Editing a minibinder against ribosomal protein uS9

An arginine projects from a strand of the target, small ribosomal subunit protein uS9, and meets acidic side chains on the first helix of an 89-residue minibinder. All structures and binding outcomes here are computed, not measured.

Target sequence: MVEKNTYFIGVGRRKTAVATVKLTSGNGVIVIDGKPIEERFTRVQERNVILNPMMVTDTMGKYNAVIKVLGGGVAGQSGAIAHGIARALEKSDDKLRATLKSNGLLTRDDRTKERKKPGLKRARKAPQYTKR

Starting binder: QEEHENEERADRIIDLFERIADVLQRLLNRNQGSEDEEEVKKVYDFHVELAYKFAKTLEDGDFTPEKYREFKSVLEKLLKMLEEEEKNQ

Predicted complex (target, then binder):
Amino acid sequence: MVEKNTYFIGVGRRKTAVATVKLTSGNGVIVIDGKPIEERFTRVQERNVILNPMMVTDTMGKYNAVIKVLGGGVAGQSGAIAHGIARALEKSDDKLRATLKSNGLLTRDDRTKERKKPGLKRARKAPQYTKR
Amino acid sequence: QEEHENEERADRIIDLFERIADVLQRLLNRNQGSEDEEEVKKVYDFHVELAYKFAKTLEDGDFTPEKYREFKSVLEKLLKMLEEEEKNQ
Repeated sequence: MVEKNTYFIGVGRRKTAVATVKLTSGNGVIVIDGKPIEERFTRVQERNVILNPMMVTDTMGKYNAVIKVLGGGVAGQSGAIAHGIARALEKSDDKLRATLKSNGLLTRDDRTKERKKPGLKRARKAPQYTKR
Repeated sequence: QEEHENEERADRIIDLFERIADVLQRLLNRNQGSEDEEEVKKVYDFHVELAYKFAKTLEDGDFTPEKYREFKSVLEKLLKMLEEEEKNQ
């Protein structure tokens, strides 16, 4: 019988925050660091960020989640958790990937927007004299 | 400069965590209700503990190239061990 719970596991990161997410089929119980989500993240904005992957995929109330998160501030932690949930959801149902991608929920962070190669800094400030 | 290289290193560490999570997911599912379930859960807990240590290292500003090599070594060893276990099941 399929009464056993299938696990879907995701890891998320936002800035210095890292979250590990374990989803199982269930009725929407979300526990973060041993506490219900409403106790661990007391502000609605935080919970909306965390729950966004489930809201946009219409999977609210279909999974229980056991989550650990560390590092960063509240915004980083909320983002890391959302990223981890999105990764786990993608593994649970391939059809969810497009929705998660279109909502930007499979992107780990936005670090790449500001990425620079080392070494070009000198060229910007003091151009090499080349009289050829 | 070194900060950009360090972010790339952190990304590589997260990639390793994600690969480990994939294998752990499959092992946890295969071993539900078996005698091995507790051992696989312990490995999952160890993986969570490593993620905790990694996040702390990032937060404390201690993610040096030496720390990167240490995390990479431990995570690669864990990944190989899990992949071998998966092949044997």

Each trial edits the working design, meaning the best binder so far. Edited residues always belong to the binder.

Q: Glu8 has no steady contact, Asp11 pairs with target Arg13, Asn29 hydrogen-bonds to target Tyr7's backbone, and Ala55 rests on target Val18 and Leu70. Are Glu8His, Asp11Leu, Asn29Ile and Ala55Lys positive, negative or null for affinity?

A: Strongly negative, by prediction. No reliable pose emerges. Lost polar bonds and a lysine crowding a hydrophobic patch may both contribute.

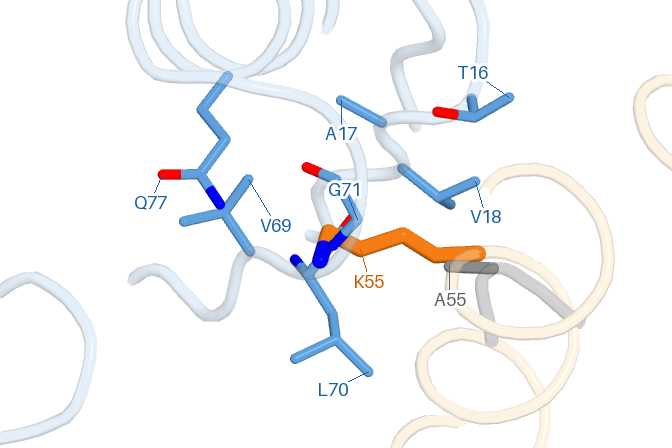
Ala55Lys overlaid on the earlier pose near target Val18 and Leu70, with the old side chain gray, the new orange and the target blue. These views use one predicted model apiece and draw its polar contacts as dashes; a bond that most other predictions lack is treated as absent in the text.

Q: Glu7 pairs with target Arg13, Glu8 is free, and loop residue Gln32 touches target Asn5 and Tyr7. Does the Glu7Asp, Glu8Val, Gln32Glu variant hold on more tightly?

A: The prediction is yes, and it becomes the working design. Asp7 keeps the salt bridge, Glu32 and binder Asn29 hydrogen-bond to target Thr6, and binder Glu37 reaches target Tyr7, perhaps securing this end of the interface.

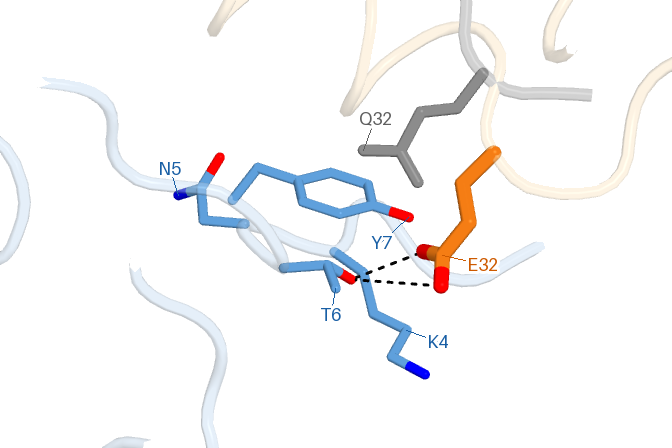
Gln32Glu beside target Asn5, Thr6 and Tyr7.

Q: Glu18 pairs with target Lys91, Gln25 and Asn29 bond to the target's backbone, and Ala55 touches target Val18 and Leu70. Do Glu18Pro, Gln25Met, Asn29Asp and Ala55Ser impair binding?

A: Yes, predicted binding is badly impaired, and placement becomes uncertain. Proline may disrupt the first helix, and methionine cannot reproduce glutamine's hydrogen bond.

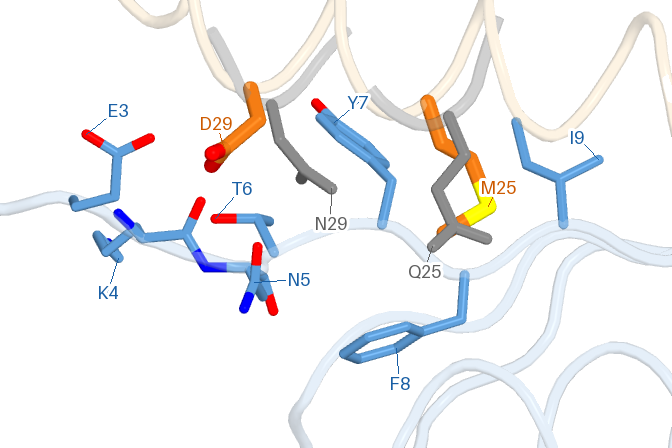
Gln25Met and Asn29Asp overlaid on the earlier pose near target Thr6, Tyr7 and Ile9.

Q: Leu75, Glu76 and Leu79, in the third helix, have no steady target partners. Should I expect Leu75Thr, Glu76Asn and Leu79Trp to boost binding?

A: No, expect a steep decline. The new residues stay off the target, but the pose shifts and binder Gln25 loses packing against target Tyr7 and Ile9. Replacing the leucines may disturb the binder's core.

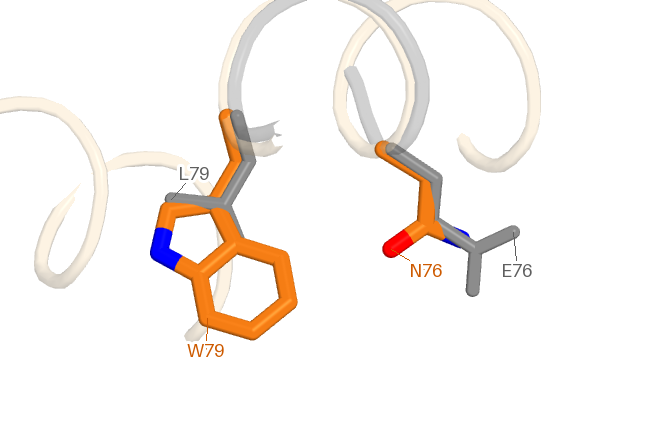
Glu76Asn and Leu79Trp, with the old binder overlaid on the new pose and no target residue nearby.

Q: Gln25 bonds to target Ile9's backbone, Ala55 meets target Val18 and Leu70, and Arg19 and Lys80 lack target contacts. Do Arg19Gln, Gln25Met, Ala55Asp and Lys80Tyr make it bind better?

A: No, it is predicted to bind far worse, without a dependable pose. Burying aspartate against hydrophobic residues is plausibly costly, as is removing the glutamine's amide.

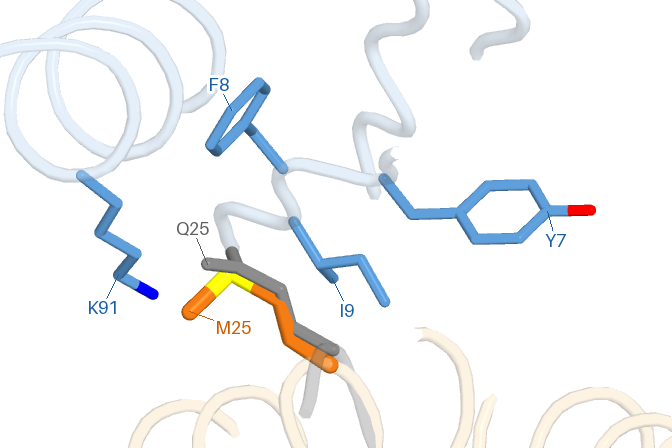
Gln25Met near target Tyr7, Phe8, Ile9 and Lys91.

Q: Glu18 leans on target Arg87, and both it and Asp22 pair with target Lys91. What happens to binding with Glu18Asp and Asp22Ser?

A: Predicted binding goes up, and both edits are kept. In a shifted pose, Asp18 bridges target Arg87 and Lys91 and bonds to target Val11's backbone, while Ser22 hydrogen-bonds to that lysine. Binder Asp15 also pairs with target Arg87. Shorter side chains may let the helix settle closer.

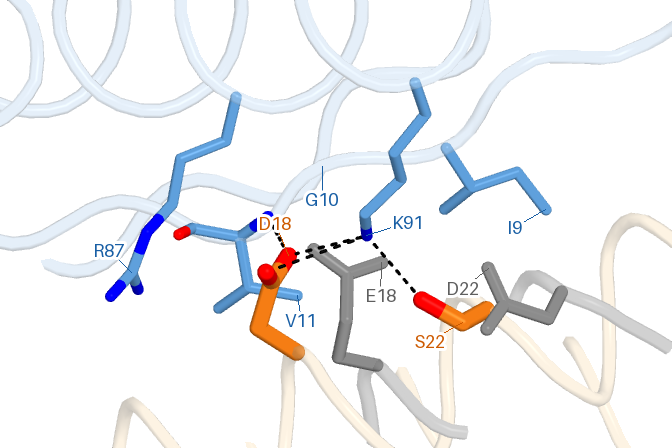
Glu18Asp and Asp22Ser with target Val11, Arg87 and Lys91.

Q: Asp11 and Asp15 pair with target Arg13 and Arg87 respectively, Ile14 covers target Val11, Arg13 and Val18, and Asn29 bonds to target Tyr7. How do Asp11Asn, Ile14Ser, Asp15Glu and Asn29Ala rate for affinity?

A: Strongly negative in the model. Asn11 offers target Arg13 only a hydrogen bond, Ser14 leaves the valines, Glu15 turns to target Arg111, and Ala29 loses the backbone bond. These changes probably add up.

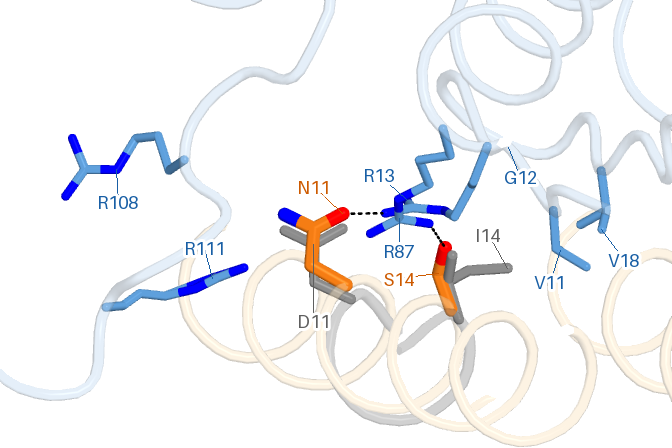
Ile14Ser and Asp11Asn near target Val11, Arg13 and Arg87.

Q: Arg12 lacks a target partner, Tyr52 rests on target Leu70, and Glu59 grazes target Thr16, Gly71 and Gly72. Does the Arg12Tyr, Tyr52Phe, Glu59Tyr variant hold on more tightly?

A: Seemingly not; its predicted grip loosens greatly. Phe52 spreads over target Lys68 through Leu70 and Tyr59 meets target Gly71, but binder Asp18 loses its hydrogen bonds, which may outweigh the added packing.

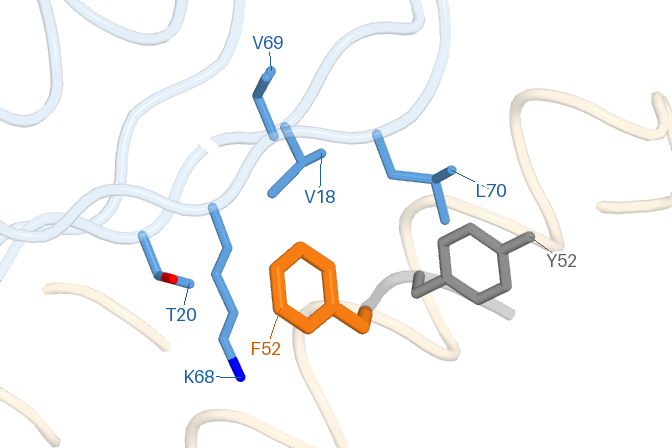
Tyr52Phe beside target Lys68, Val69 and Leu70.

Q: Gln25 touches target Phe8, Ile9 and Lys91, Tyr52 touches target Leu70, and Arg12 and Lys42 lie outside the interface. Do Arg12Glu, Gln25Ala, Lys42Ala and Tyr52Leu impair binding?

A: No, predicted binding is about the same, and the edits are not kept. Ala25 retains only packing with target Ile9, while Leu52 and binder Asn29 broaden their contacts, possibly compensating.

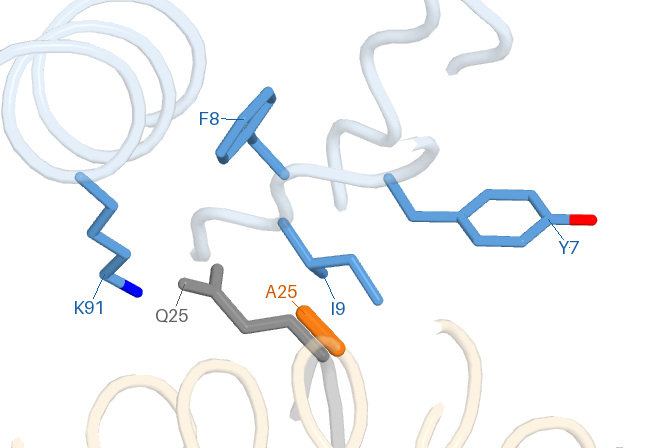
Gln25Ala near target Phe8, Ile9 and Lys91.

Q: Asp15 pairs with target Arg87, while Arg12 and Ile13 make no lasting target contact. Should I expect Arg12Glu, Ile13Leu and Asp15Glu to boost binding?

A: No, expect little change, so the working design stands. Glu15 preserves the salt bridge, suggesting either acid can serve. Binder Glu59 gains hydrogen bonds to target Thr16 and Gly72 without evident benefit.

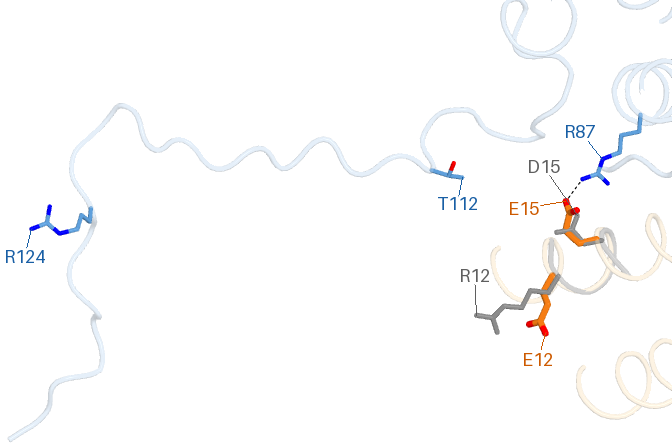
Asp15Glu and Arg12Glu with target Arg87, Thr112 and Arg124.

Q: Asp11 and Asp15 pair with target arginines, His47 brushes target Val11, and Phe54 lies on target Val18. Do Asp11Glu, Asp15Gln, His47Leu and Phe54Tyr make it bind better?

A: No, computed binding is worse. Glu11 bridges target Arg13 and Arg87, and Tyr54 adds packing, but Gln15 has no salt bridge and binder Asp18 and Ser22 lose hydrogen bonds. That weakened polar network may explain the decline.

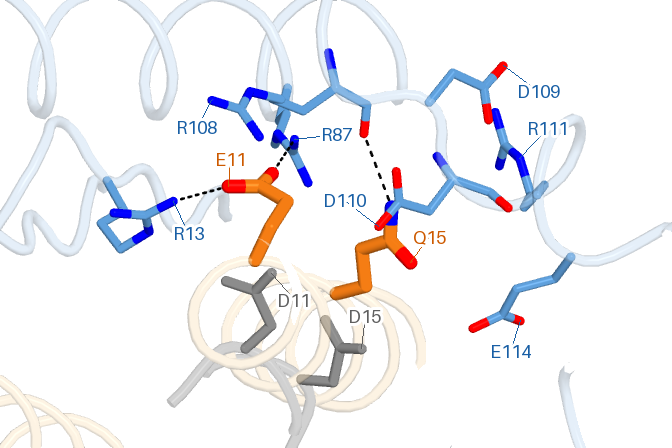
Asp11Glu and Asp15Gln near target Arg13, Arg87 and Arg108.

Q: Asp7 pairs with target Arg13 and Arg108, Ala10 touches target Arg13, and Tyr52 touches target Leu70. What happens with Asp7Asn, Ala10Arg and Tyr52Phe?

A: Predicted binding falls sharply. Phe52 keeps its packing, but Asn7 disengages and Arg10 puts positive charge beside target Arg13, likely swapping attraction for repulsion.

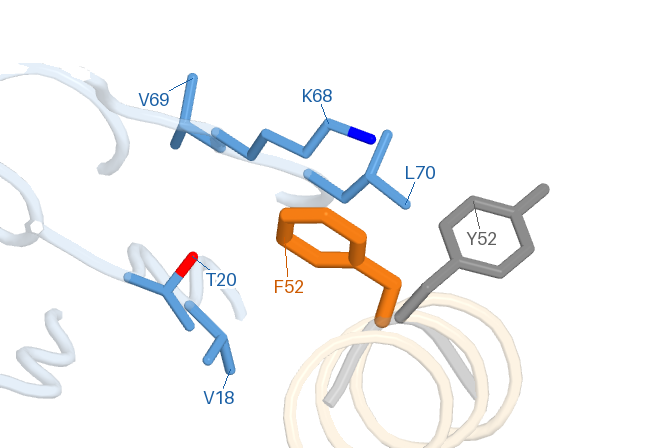
Tyr52Phe near target Lys68 and Leu70.

Q: Gln25 bonds to target Ile9, Glu32 touches target Lys4 and Asn5, and Phe54 covers target Val18. Are Gln25Trp, Glu32Asp and Phe54Gln positive, negative or null for affinity?

A: Strongly negative, as computed, with no trustworthy pose. Tryptophan may be too bulky beside the strand, and glutamine is a poor partner for valine.

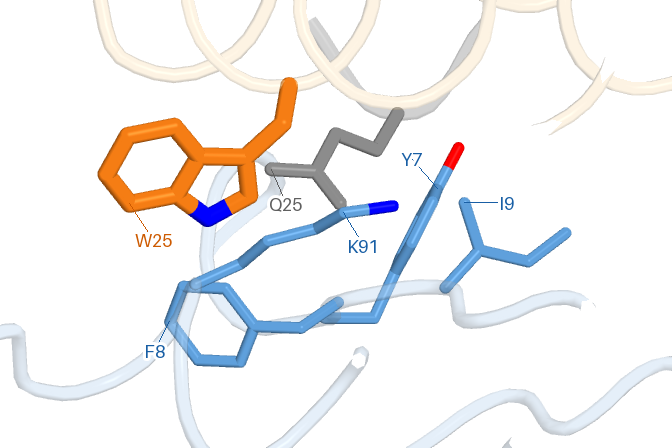
Gln25Trp near target Tyr7, Phe8 and Ile9.

Q: Asp15 pairs with target Arg87, Leu24 skims target Ile9, and Leu28 and Asn29 hold target Tyr7. Does the Asp15Tyr, Leu24Gln, Leu28Asp, Asn29Arg variant grip more tightly?

A: Seemingly not; its modelled grip is far looser. Asp28 hydrogen-bonds to the target tyrosine, but Tyr15 and Arg29 find no steady partners. The lost salt bridge and backbone bond probably matter more.

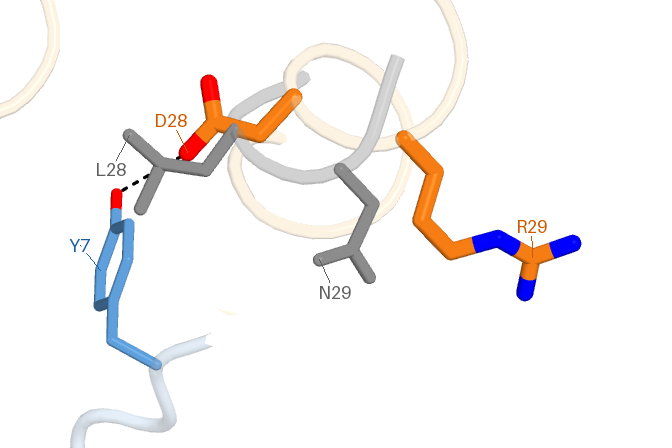
Asn29Arg and Leu28Asp near target Tyr7, with the old binder overlaid on the new pose.

Q: Ile14 covers target Val11, Arg13 and Val18, Tyr52 meets target Leu70, Phe54 meets target Val18, and Glu59 grazes target loops. Do Ile14Val, Tyr52Leu, Phe54Leu and Glu59Lys impair binding?

A: No, they improve predicted binding and join the working design. Val14 keeps target Val11 and Arg13, Leu52 spans target Lys68 through Leu70, Leu54 keeps target Val18, and Lys59 rests on target Gly71. Binder Ser22 loses its hydrogen bond. Compact aliphatic side chains may fit the sheet better, though no edit is isolated.

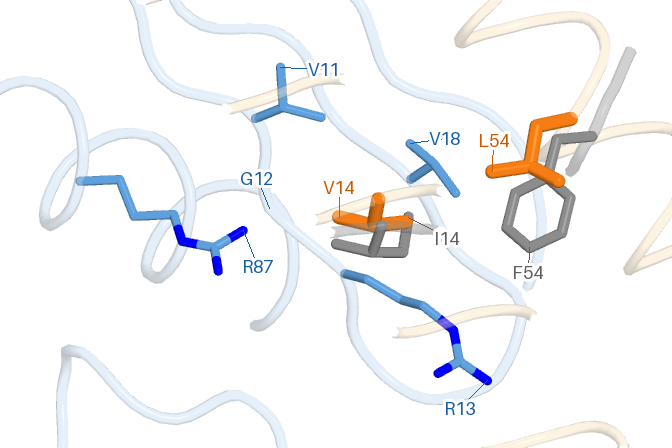
Ile14Val and Phe54Leu with target Val11, Arg13 and Val18.

Q: His4 brushes target Thr112, and Val48 leans on target Lys68. Should I expect His4Ser and Val48Thr to boost binding?

A: No, expect no real change, and neither is kept. Ser4 gives up a marginal contact, while Thr48 retains the packing, probably because threonine resembles valine in shape.

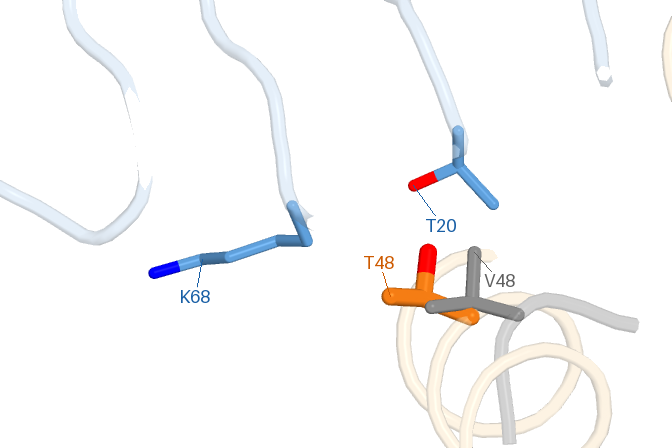
Val48Thr beside target Thr20 and Lys68.

Q: Phe17 sits on target Val11, Leu28 sits on target Tyr7, and Lys77 is off the interface. Do Phe17Leu, Leu28Met and Lys77Arg make it bind better?

A: No, predicted binding stays about the same, leaving the working design unchanged. Leu17 and Met28 keep the same partners, suggesting that similar hydrophobic residues suffice, although binder Glu32 lets go of target Asn5.

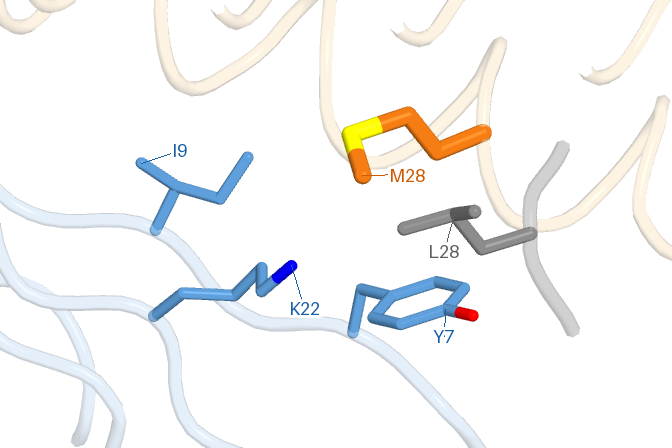
Leu28Met near target Tyr7, Ile9 and Lys22.

Q: Gln1 is free, Asp18 bridges target Arg87 and Lys91, Asn29 bonds to target Tyr7, and Leu52 covers target Lys68 through Leu70. What happens with Gln1Leu, Asp18Phe, Asn29Tyr and Leu52Lys?

A: Predicted binding drops steeply, and the pose is unresolved. Phenylalanine cannot form the aspartate's salt bridges, and Lys52 may repel target Lys68.

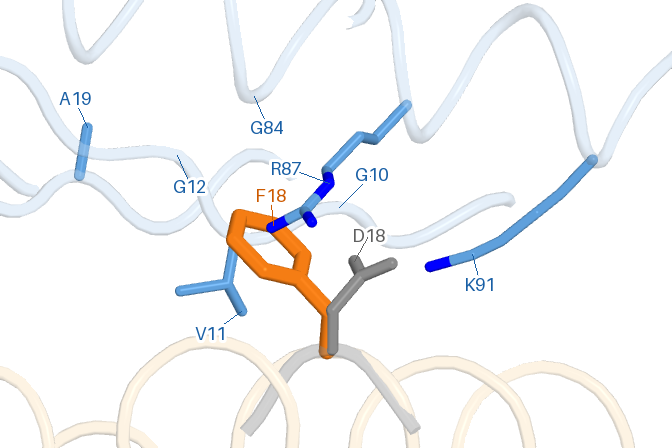
Asp18Phe overlaid on the earlier pose near target Val11, Arg87 and Lys91.

Q: Gln25 bonds to target Ile9, Leu28 touches target Tyr7, Leu58 touches target Thr16, and Glu37 now lacks a steady partner. How do Gln25Trp, Leu28Gln, Glu37Val and Leu58Phe rate for affinity?

A: Strongly negative, by prediction, with no convincing placement. Both Trp25 variants fare this way, which suggests crowding, though each carries other edits.

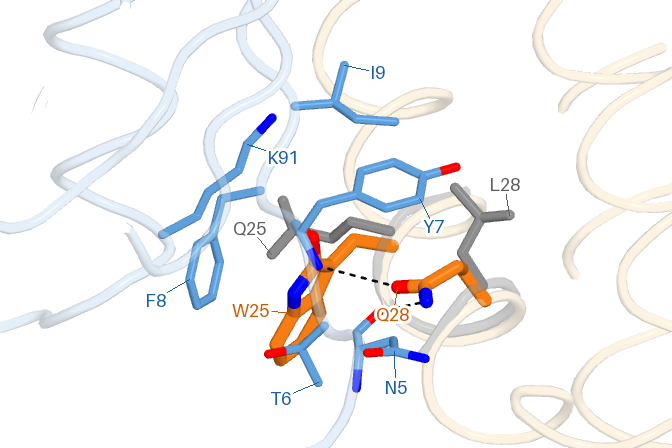
Gln25Trp and Leu28Gln near target Tyr7, Ile9 and Lys91.

The best design overall carries Glu7Asp, Glu8Val, Ile14Val, Glu18Asp, Asp22Ser, Gln32Glu, Tyr52Leu, Phe54Leu and Glu59Lys. It has a confidently modelled interface and is predicted to bind far better than the start.

Final binder: QEEHENDVRADRIVDLFDRIASVLQRLLNRNEGSEDEEEVKKVYDFHVELALKLAKTLKDGDFTPEKYREFKSVLEKLLKMLEEEEKNQ

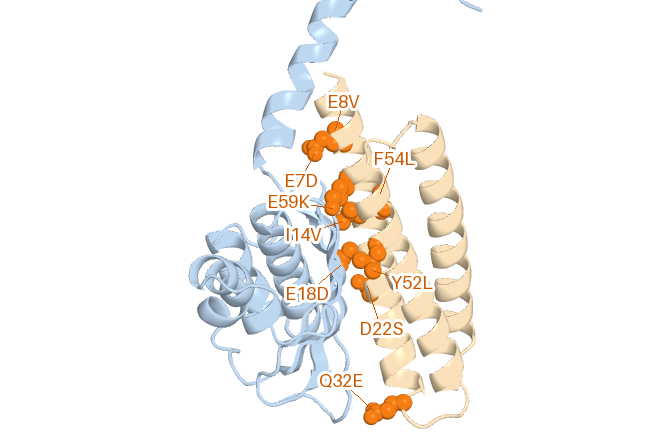
The final complex, with the target pale blue, the binder pale orange and changed side chains as orange spheres.

The predictions favor an acidic stripe on the binder's first helix: Asp7 and Asp11 facing target Arg13, an acid at position 15 facing target Arg87, and Asp18 between target Arg87 and Lys91. Further along, the amides of binder Gln25 and Asn29 suit the target's exposed backbone, although one variant tolerates alanine at 25.

They also favor modest hydrophobic side chains against the target's sheet, as in binder Val14, Leu52, Leu54 and Ala55, with some latitude at 17, 28 and 48. Because edits come in groups, the warnings are inferences: avoid positive charge at binder position 10, loss of the acids, bulk at 25, replacement of Asn29, polar or charged residues at 55, and disruption of the third helix's leucines.